Interviewer: The target is an AP2-like integrase N-terminal domain-containing protein from Streptosporangiaceae, possibly just one domain of it. Where does the antibody Fv sit?

Designer: On the target's N-terminal stretch, with neighboring loops and helices. Every structure and outcome here comes from computer prediction, not laboratory measurement.

Interviewer: These are the sequences, numbered sequentially along each chain rather than by an antibody scheme.

Target: MNLSYDVKLWEIKRNQSSKAPSYVVRWAVGRKERSRSFRTKALAESFLSDLRQAAKRGEAFDIDTGLPVSIAQSKKT

Starting Fv: VH: EVQLVESGGGLVQPGGSLRLSCAASGFTISSDLNSWVRQAPGKGLEWVSLITRFGNTFYADSVKGRFIISRDNSKNTLYLQMNSLRAEDTAVYYCARVNDHIAMDVWGQGTTVTVSS VL: DIQLTQSPSFLSASVGDRVTITCRASQGSYFLVAWYQQKPGKAPKLLIYGDSNLQSGVPSRFSGSGSGTEFKLTISSLQPEDFATYYCQQTGRVPGNTFGQGTRLEIK

Here is the predicted structure of the unmutated complex.
Amino acid sequence: MNLSYDVKLWEIKRNQSSKAPSYVVRWAVGRKERSRSFRTKALAESFLSDLRQAAKRGEAFDIDTGLPVSIAQSKKT
Amino acid sequence: EVQLVESGGGLVQPGGSLRLSCAASGFTISSDLNSWVRQAPGKGLEWVSLITRFGNTFYADSVKGRFIISRDNSKNTLYLQMNSLRAEDTAVYYCARVNDHIAMDVWGQGTTVTVSS
Amino acid sequence: DIQLTQSPSFLSASVGDRVTITCRASQGSYFLVAWYQQKPGKAPKLLIYGDSNLQSGVPSRFSGSGSGTEFKLTISSLQPEDFATYYCQQTGRVPGNTFGQGTRLEIK
């Protein structure tokens, strides 16, 4: 398992298409960039807010999934 | 050839301020995460602060609001500004490089800070 | 906050002995453990990262293991240069980064 504290988050990008817009959250963990598309702005904002809160708390992110450990996996017991 | 060298330690009165420097050679300070760790006389290691590659900063509760970590990329140097110093801040202060496995793989030799009347 | 407790705090052993140092977390969380060696008057040196990965240049007699709340550093055959203080560190959250209190390993 590879973890990093080195996280960068970008503003949501709206991609317009001929049928339905999508909202893209782009972020980086270490040197690896990630993106995820959402059908609504509200879903993209909720996801980005979760990532920002975890990064602000200094949580490590899993380099392989791109997600903070608090969201990606249960705490060990 | 990778090296970190701390400087700026000394004797200071309670309530005083001191700025520590950590000069990097053999690598670029801004390409990695950097941390300060301190060790009081006869005691164990205590994490103090960390700065990420993107400039996010984090602090131990014991120093939050009093200490400021920063770096100057043109001088390849990490800093720790210590304000409102207390006797319990007396320690050897180490700077360290934090690698992609969240471990401190390069350490400086330490600089001593003594806070005493 | 996660507290790390090392046991034993002090250990006396002979050259050639197998030594195990334990680091226990006060609560389970998803984090990694690193191990450091420190000799008097010197900076710490990284031995093990990510629970069980040997740092480059560290002798293979050092090994790390564990999961959940309990992690171990093992020295399979103690050498004269291994007498030092050893620290564990949890690395899952920066403000919660903590070191164990240390284990001092001395010559018997």

The first variant is heavy-chain S31Y/R53N. What do the original residues do?

Designer: In CDR-H1, the backbone of S31 hydrogen-bonds to target R31. In CDR-H2, R53 forms a salt bridge with target D6 and hydrogen-bonds to the G30 backbone. The variant is predicted to be harmful, with no reliable placement on the target. Asparagine cannot keep that salt bridge, which may contribute.

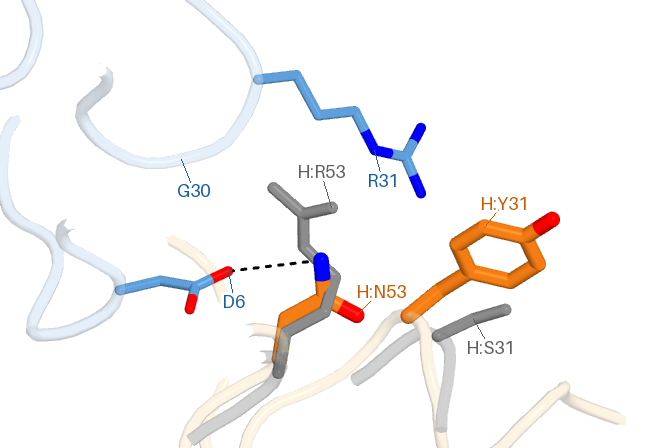
Heavy-chain S31Y/R53N near target D6, G30 and R31, with old side chains gray, new ones orange and target residues blue. In every panel, a dashed line is a polar contact in that particular model; the text goes by what most predictions agree on, which may be fewer bonds.

Interviewer: What about light-chain V94Y?

Designer: This CDR-L3 valine rests against target Y5 and G58, with a backbone hydrogen bond to G58. Tyrosine is predicted to be harmful here, and the binding pose becomes uncertain. The ring may not fit the loop as it stands.

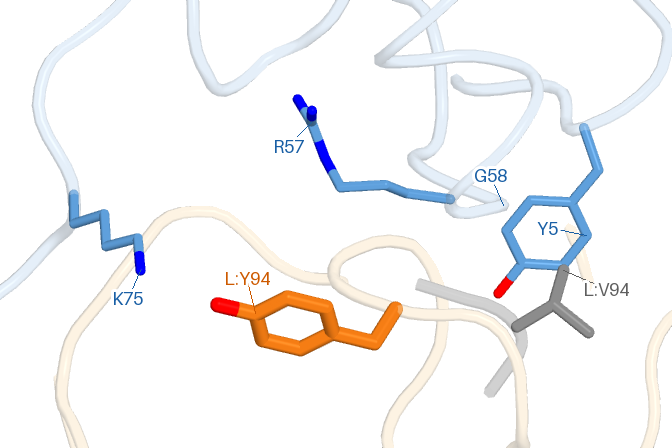
Light-chain V94Y laid onto the parent's pose, near target Y5, R57 and G58.

Interviewer: And heavy-chain T52S with light-chain S29D?

Designer: T52, in CDR-H2, touches target Y5, while S29, in CDR-L1, has no lasting contact. The pair is predicted to be very harmful. No dependable pose emerges to show whether the lost methyl group or the added charge matters.

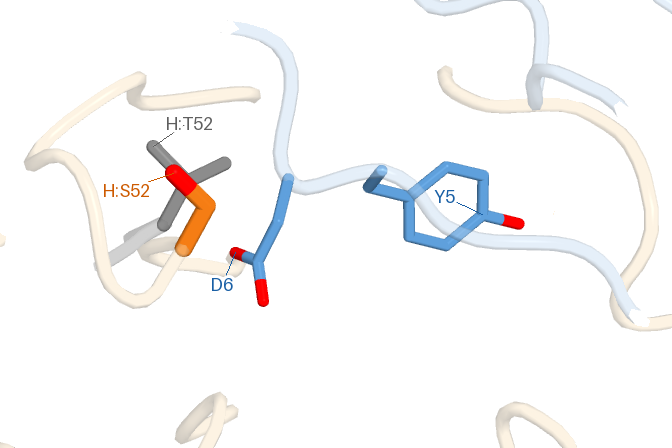
Heavy-chain T52S beside target Y5 and D6.

Interviewer: Next is heavy-chain F54L with light-chain N97V.

Designer: F54, in CDR-H2, lies along target D6, V7 and K8. N97, in CDR-L3, makes no consistent contact. This too is predicted to be very harmful, leaving the docking unresolved. Leucine may cover that strand less well than a flat ring, though N97V could also disturb its loop.

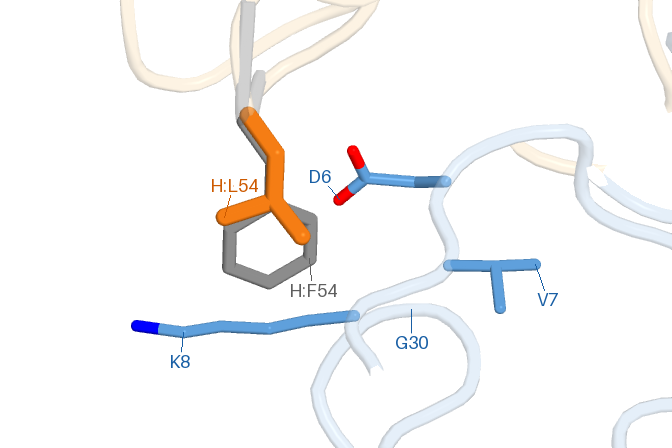
Heavy-chain F54L laid onto the parent's pose, near target D6, V7 and K8.

Interviewer: What happens with light-chain L32S/N97W?

Designer: L32, in CDR-L1, meets target M1 and L3, and N97 again has no steady partner. The changes are predicted to be harmful, and no clear pose remains. Serine probably offers those hydrophobic residues too little, but the bulky tryptophan may share the blame.

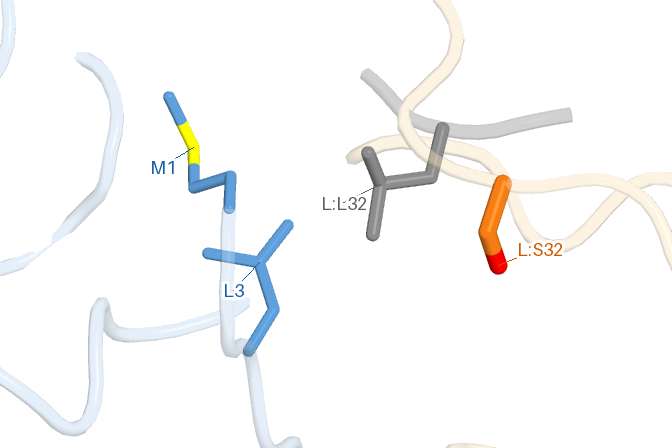
Light-chain L32S beside target M1 and L3.

Interviewer: And heavy-chain L50T/I102Q?

Designer: L50, in CDR-H2, touches target Y5, and I102, in CDR-H3, covers L3, S4 and Y5. The combination is predicted to be harmful, again without a trustworthy pose. Both changes make the surroundings of Y5 more polar, which plausibly suits its ring poorly. The starting design remains the parent sequence.

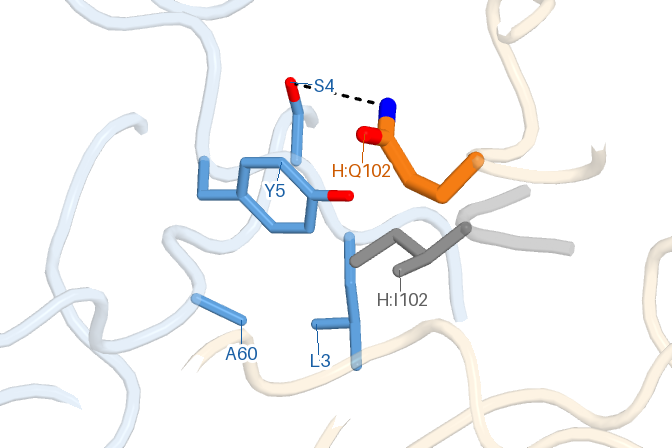
Heavy-chain I102Q near target L3, S4 and Y5.

Interviewer: Now heavy-chain D32I with light-chain T91V.

Designer: D32, in CDR-H1, only grazes target R31, and T91, in CDR-L3, brushes L3 and Y5. Together they are predicted to be helpful, and this becomes the parent sequence. I32 has no stable contact and V91 still touches lightly, but the backbone of light-chain G92 gains a hydrogen bond to target Y5. Replacing a hydroxyl with a methyl may settle the loop there, although neither change is seen alone.

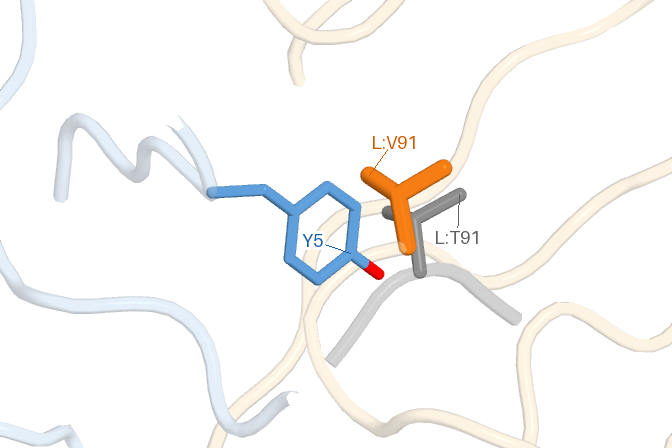
Light-chain T91V beside target Y5.

Interviewer: How about heavy-chain I102L with light-chain G92L?

Designer: I102 covers target L3 through Y5, and G92 uses its backbone to hydrogen-bond with Y5 and A60. The variant is predicted to be harmful. The leucines add contacts with target A60 and V69, respectively, but heavy-chain S31 and D100 lose their hydrogen bond and salt bridge to target R31. The extra packing may come at the cost of shifting the Fv.

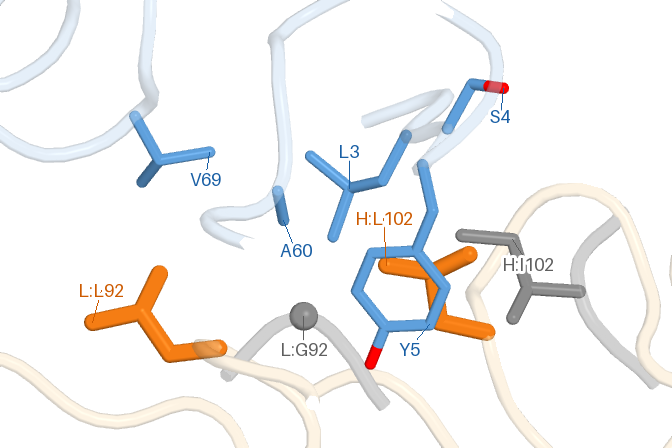
Heavy-chain I102L and light-chain G92L near target L3, Y5, A60 and V69.

Interviewer: What of heavy-chain D100W with light-chain Y30Q?

Designer: D100, in CDR-H3, pairs with the charge of target R31. Y30, in CDR-L1, leans on V69, S70 and Q73. These changes are predicted to be harmful. W100 touches target R31 and I63, while Q30 keeps only V69. The salt bridge and the heavy-chain S31 hydrogen bond both disappear, and bulk seems a poor substitute.

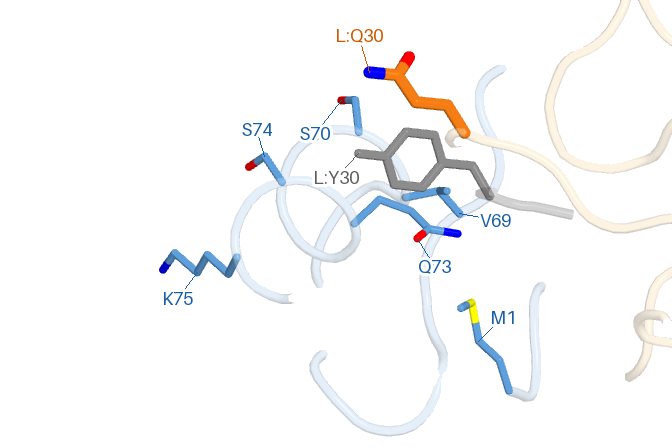
Light-chain Y30Q near target V69, S70 and Q73.

Interviewer: Then light-chain V94Y/P95I.

Designer: V94 sits against target Y5 and G58, while P95 has no persistent contact in this parent. The pair is predicted to be helpful and is carried forward. I95 takes over the contacts with Y5 and G58 and hydrogen-bonds to the G58 backbone. Y94 reaches target R57 and E59, its backbone bonding to Y5, and light-chain R93 gains a salt bridge with E59. Since V94Y alone scores against the starting design's prospects, removing proline may let the loop accommodate the ring, though the parent also differs now.

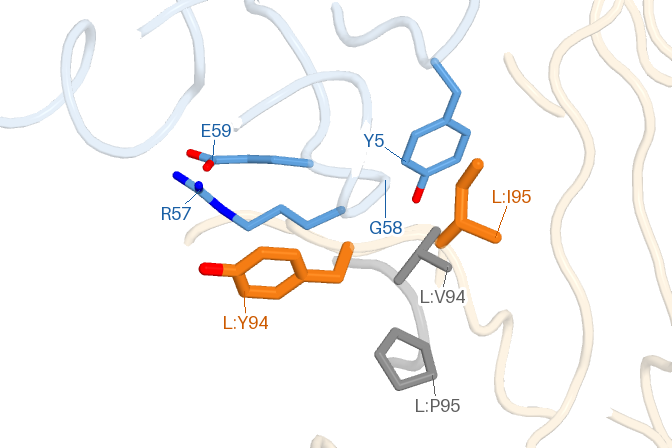
Light-chain V94Y/P95I near target Y5, R57, G58 and E59.

Interviewer: What follows from heavy-chain F58L with light-chain R93H?

Designer: F58, in CDR-H2, touches target G58. R93 pairs with E59, bonds to the A60 backbone and lies against V69 and S70. The result is predicted to be very harmful. L58 keeps its contact, but H93 only skims the target, and light-chain Y94 and I95 lose their backbone hydrogen bonds. That points toward histidine lacking arginine's reach and charge, without clearing F58L.

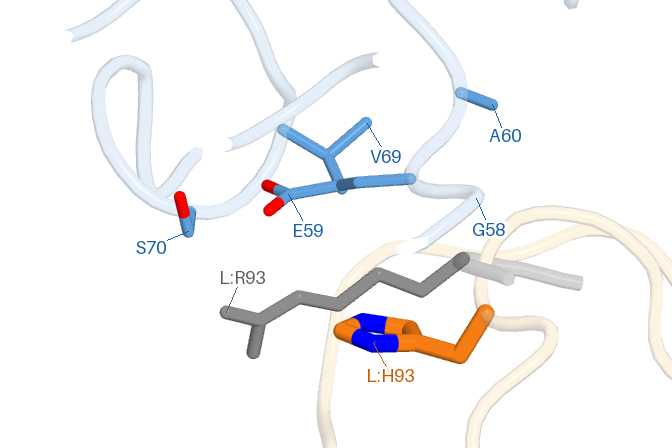
Light-chain R93H near target E59, A60, V69 and S70.

Interviewer: And heavy-chain D100N with light-chain Y30N?

Designer: D100 holds its salt bridge to target R31, and Y30 touches V69. The variant is predicted to be harmful. N30 still meets V69 and adds Q73, whereas N100 leaves R31 and just brushes L3. Asparagine is about the size of aspartate, so the missing charge is a likely cause.

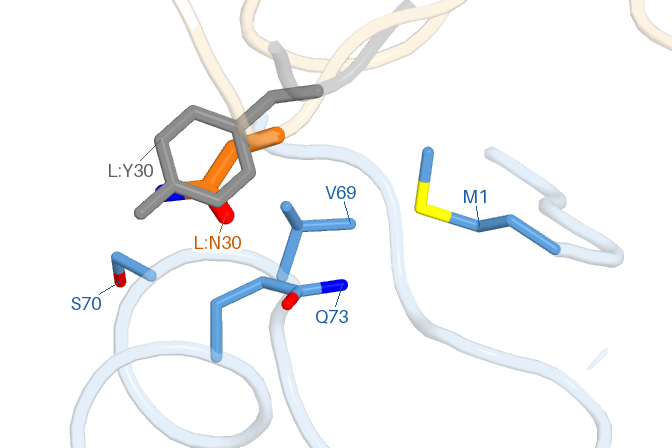
Light-chain Y30N near target V69, S70 and Q73.

Interviewer: What about light-chain Y30V alone?

Designer: The tyrosine rests on target V69. Valine is predicted to be helpful and joins the parent sequence. It makes no steady contact itself. Light-chain R93 gains a hydrogen bond to target Q73, while Y94 loses its hold on Y5 and R57. Removing the ring may give R93 room. The tyrosine is evidently dispensable, which casts more suspicion on heavy-chain D100 changes in the earlier pairs.

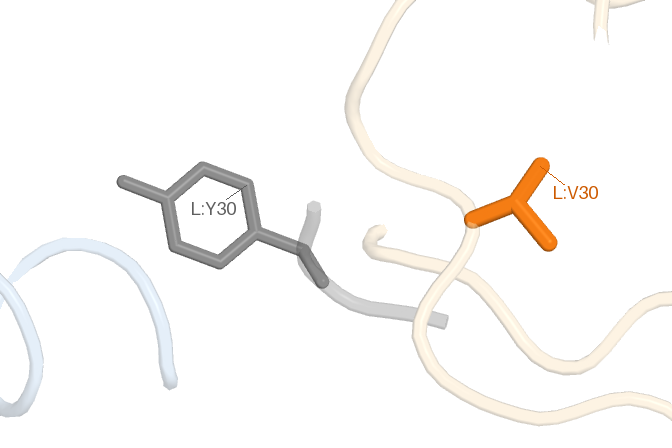
Light-chain Y30V, with the old binder laid onto the new pose and no target residue close enough to draw.

Interviewer: Next, heavy-chain T52H with light-chain G50W.

Designer: T52 now touches target D6, and G50, in CDR-L2, has no regular contact. This is predicted to be very harmful, with no convincing pose. Both replacements are larger, so crowding is possible at either position.

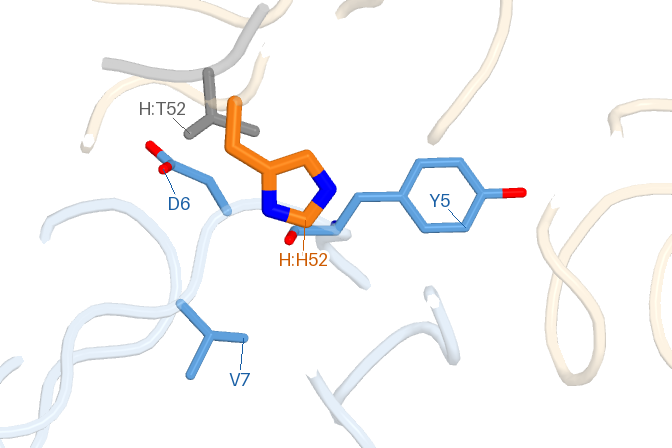
Heavy-chain T52H near target Y5, D6 and V7.

Interviewer: How does heavy-chain F54L fare with light-chain F31Y?

Designer: F54 spans target D6 through K8, and F31, in CDR-L1, meets L3 and V69. The pair is predicted to be harmful. L54 shifts to target V7 and L9, heavy-chain R53 loses its backbone hydrogen bond to D6, and Y31 loses steady contact. CDR-H2 appears to slide, and the added hydroxyl may suit the hydrophobic patch poorly.

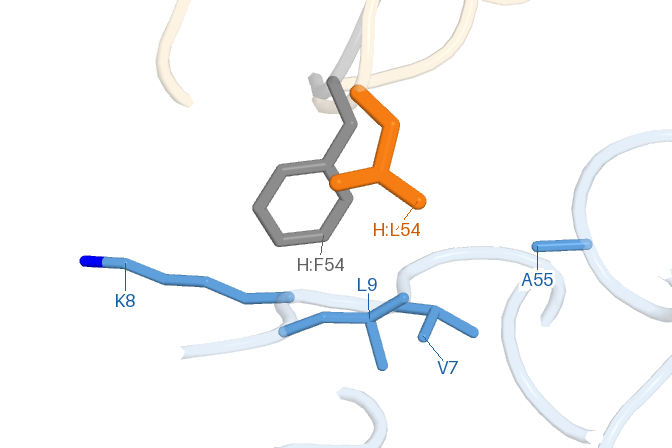
Heavy-chain F54L near target V7, K8 and L9, with the old binder laid onto the new pose.

Interviewer: And heavy-chain F54L/I102L?

Designer: F54 has those same contacts, and I102 touches target Y5. These changes are predicted to be very harmful. L54 retains V7 and K8 but not D6, and L102 retains Y5. Light-chain R93 loses its bond to Q73. Such modest differences hardly explain the size of the drop, though side-chain shape may matter.

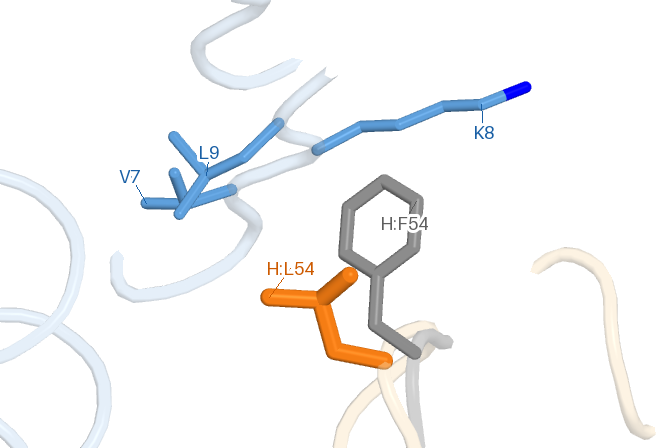
Heavy-chain F54L near target V7, K8 and L9, with the old binder laid onto the new pose.

Interviewer: What about heavy-chain F54N with light-chain I95L?

Designer: F54 lines the target strand, while I95 contacts Y5 and G58. The combination is predicted to be very harmful, and the Fv cannot be placed with confidence. Asparagine, like leucine, lacks the broad ring, but the altered branching at light-chain 95 could also count.

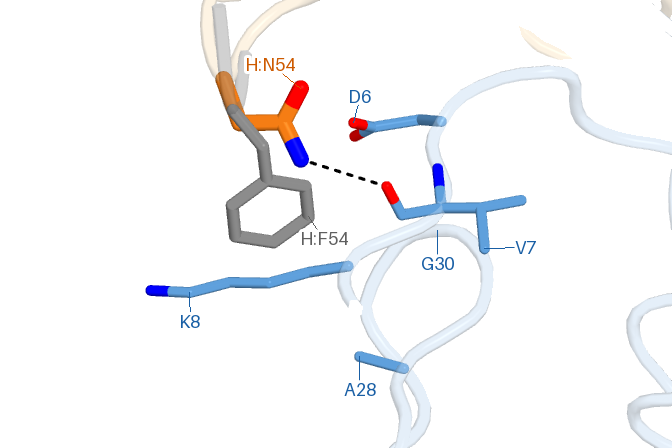
Heavy-chain F54N near target D6, V7 and K8.

Interviewer: And heavy-chain S31P/T52S?

Designer: The S31 backbone hydrogen-bonds to target R31, and T52 touches D6. The variant is predicted to be very harmful. S52 keeps its contact, but P31 loses the bond and only grazes R31. Proline may distort CDR-H1, yet T52S appears in both this and an earlier large loss, so it remains suspect.

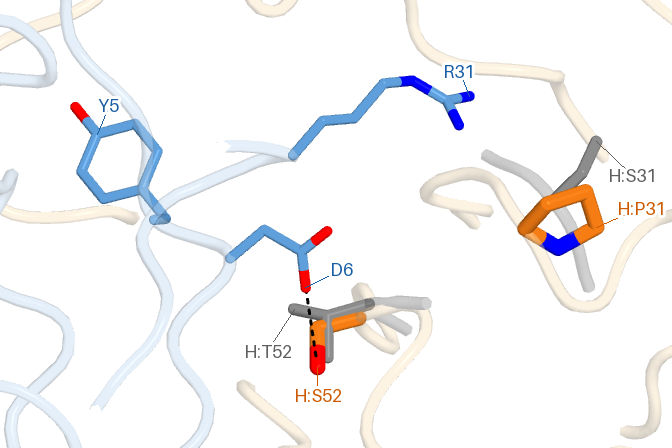
Heavy-chain S31P/T52S near target Y5, D6 and R31.

Interviewer: Which design comes out best overall?

Designer: The one carrying heavy-chain D32I and light-chain Y30V/T91V/V94Y/P95I. It is predicted to be far better than the start, with moderate confidence in its interface.

Final Fv: VH: EVQLVESGGGLVQPGGSLRLSCAASGFTISSILNSWVRQAPGKGLEWVSLITRFGNTFYADSVKGRFIISRDNSKNTLYLQMNSLRAEDTAVYYCARVNDHIAMDVWGQGTTVTVSS VL: DIQLTQSPSFLSASVGDRVTITCRASQGSVFLVAWYQQKPGKAPKLLIYGDSNLQSGVPSRFSGSGSGTEFKLTISSLQPEDFATYYCQQVGRYIGNTFGQGTRLEIK

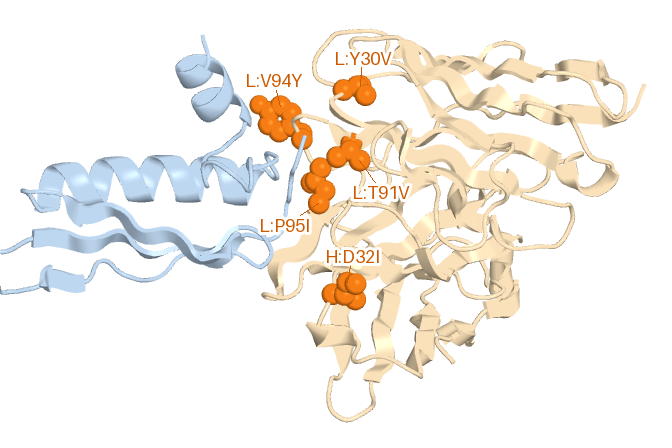
The whole final complex, with the target pale blue, the binder pale orange and side chains that differ from the start as orange spheres.

Interviewer: So what does this target want from a binder?

Designer: The predictions favor hydrophobic, beta-branched side chains around target Y5, supplied by heavy-chain I102 and light-chain V91 and I95. They favor an aromatic heavy-chain F54 along D6 through K8, and nonpolar light-chain F31 and L32 against M1, L3 and V69. Charge matters at the edges, where heavy-chain R53 pairs with target D6 and heavy-chain D100 with target R31. Light-chain R93 provides a long polar reach to Q73, and the CDR-L3 backbone bonds to Y5, G58 and A60.

The predictions also favor a small valine at light-chain 30, and tyrosine at light-chain 94 when isoleucine follows it. They argue against removing those charges, making the hydrophobic contacts polar, or replacing heavy-chain S31, T52 or F54 and light-chain G92. Most of that evidence comes from paired changes, so the case for any single position is an inference.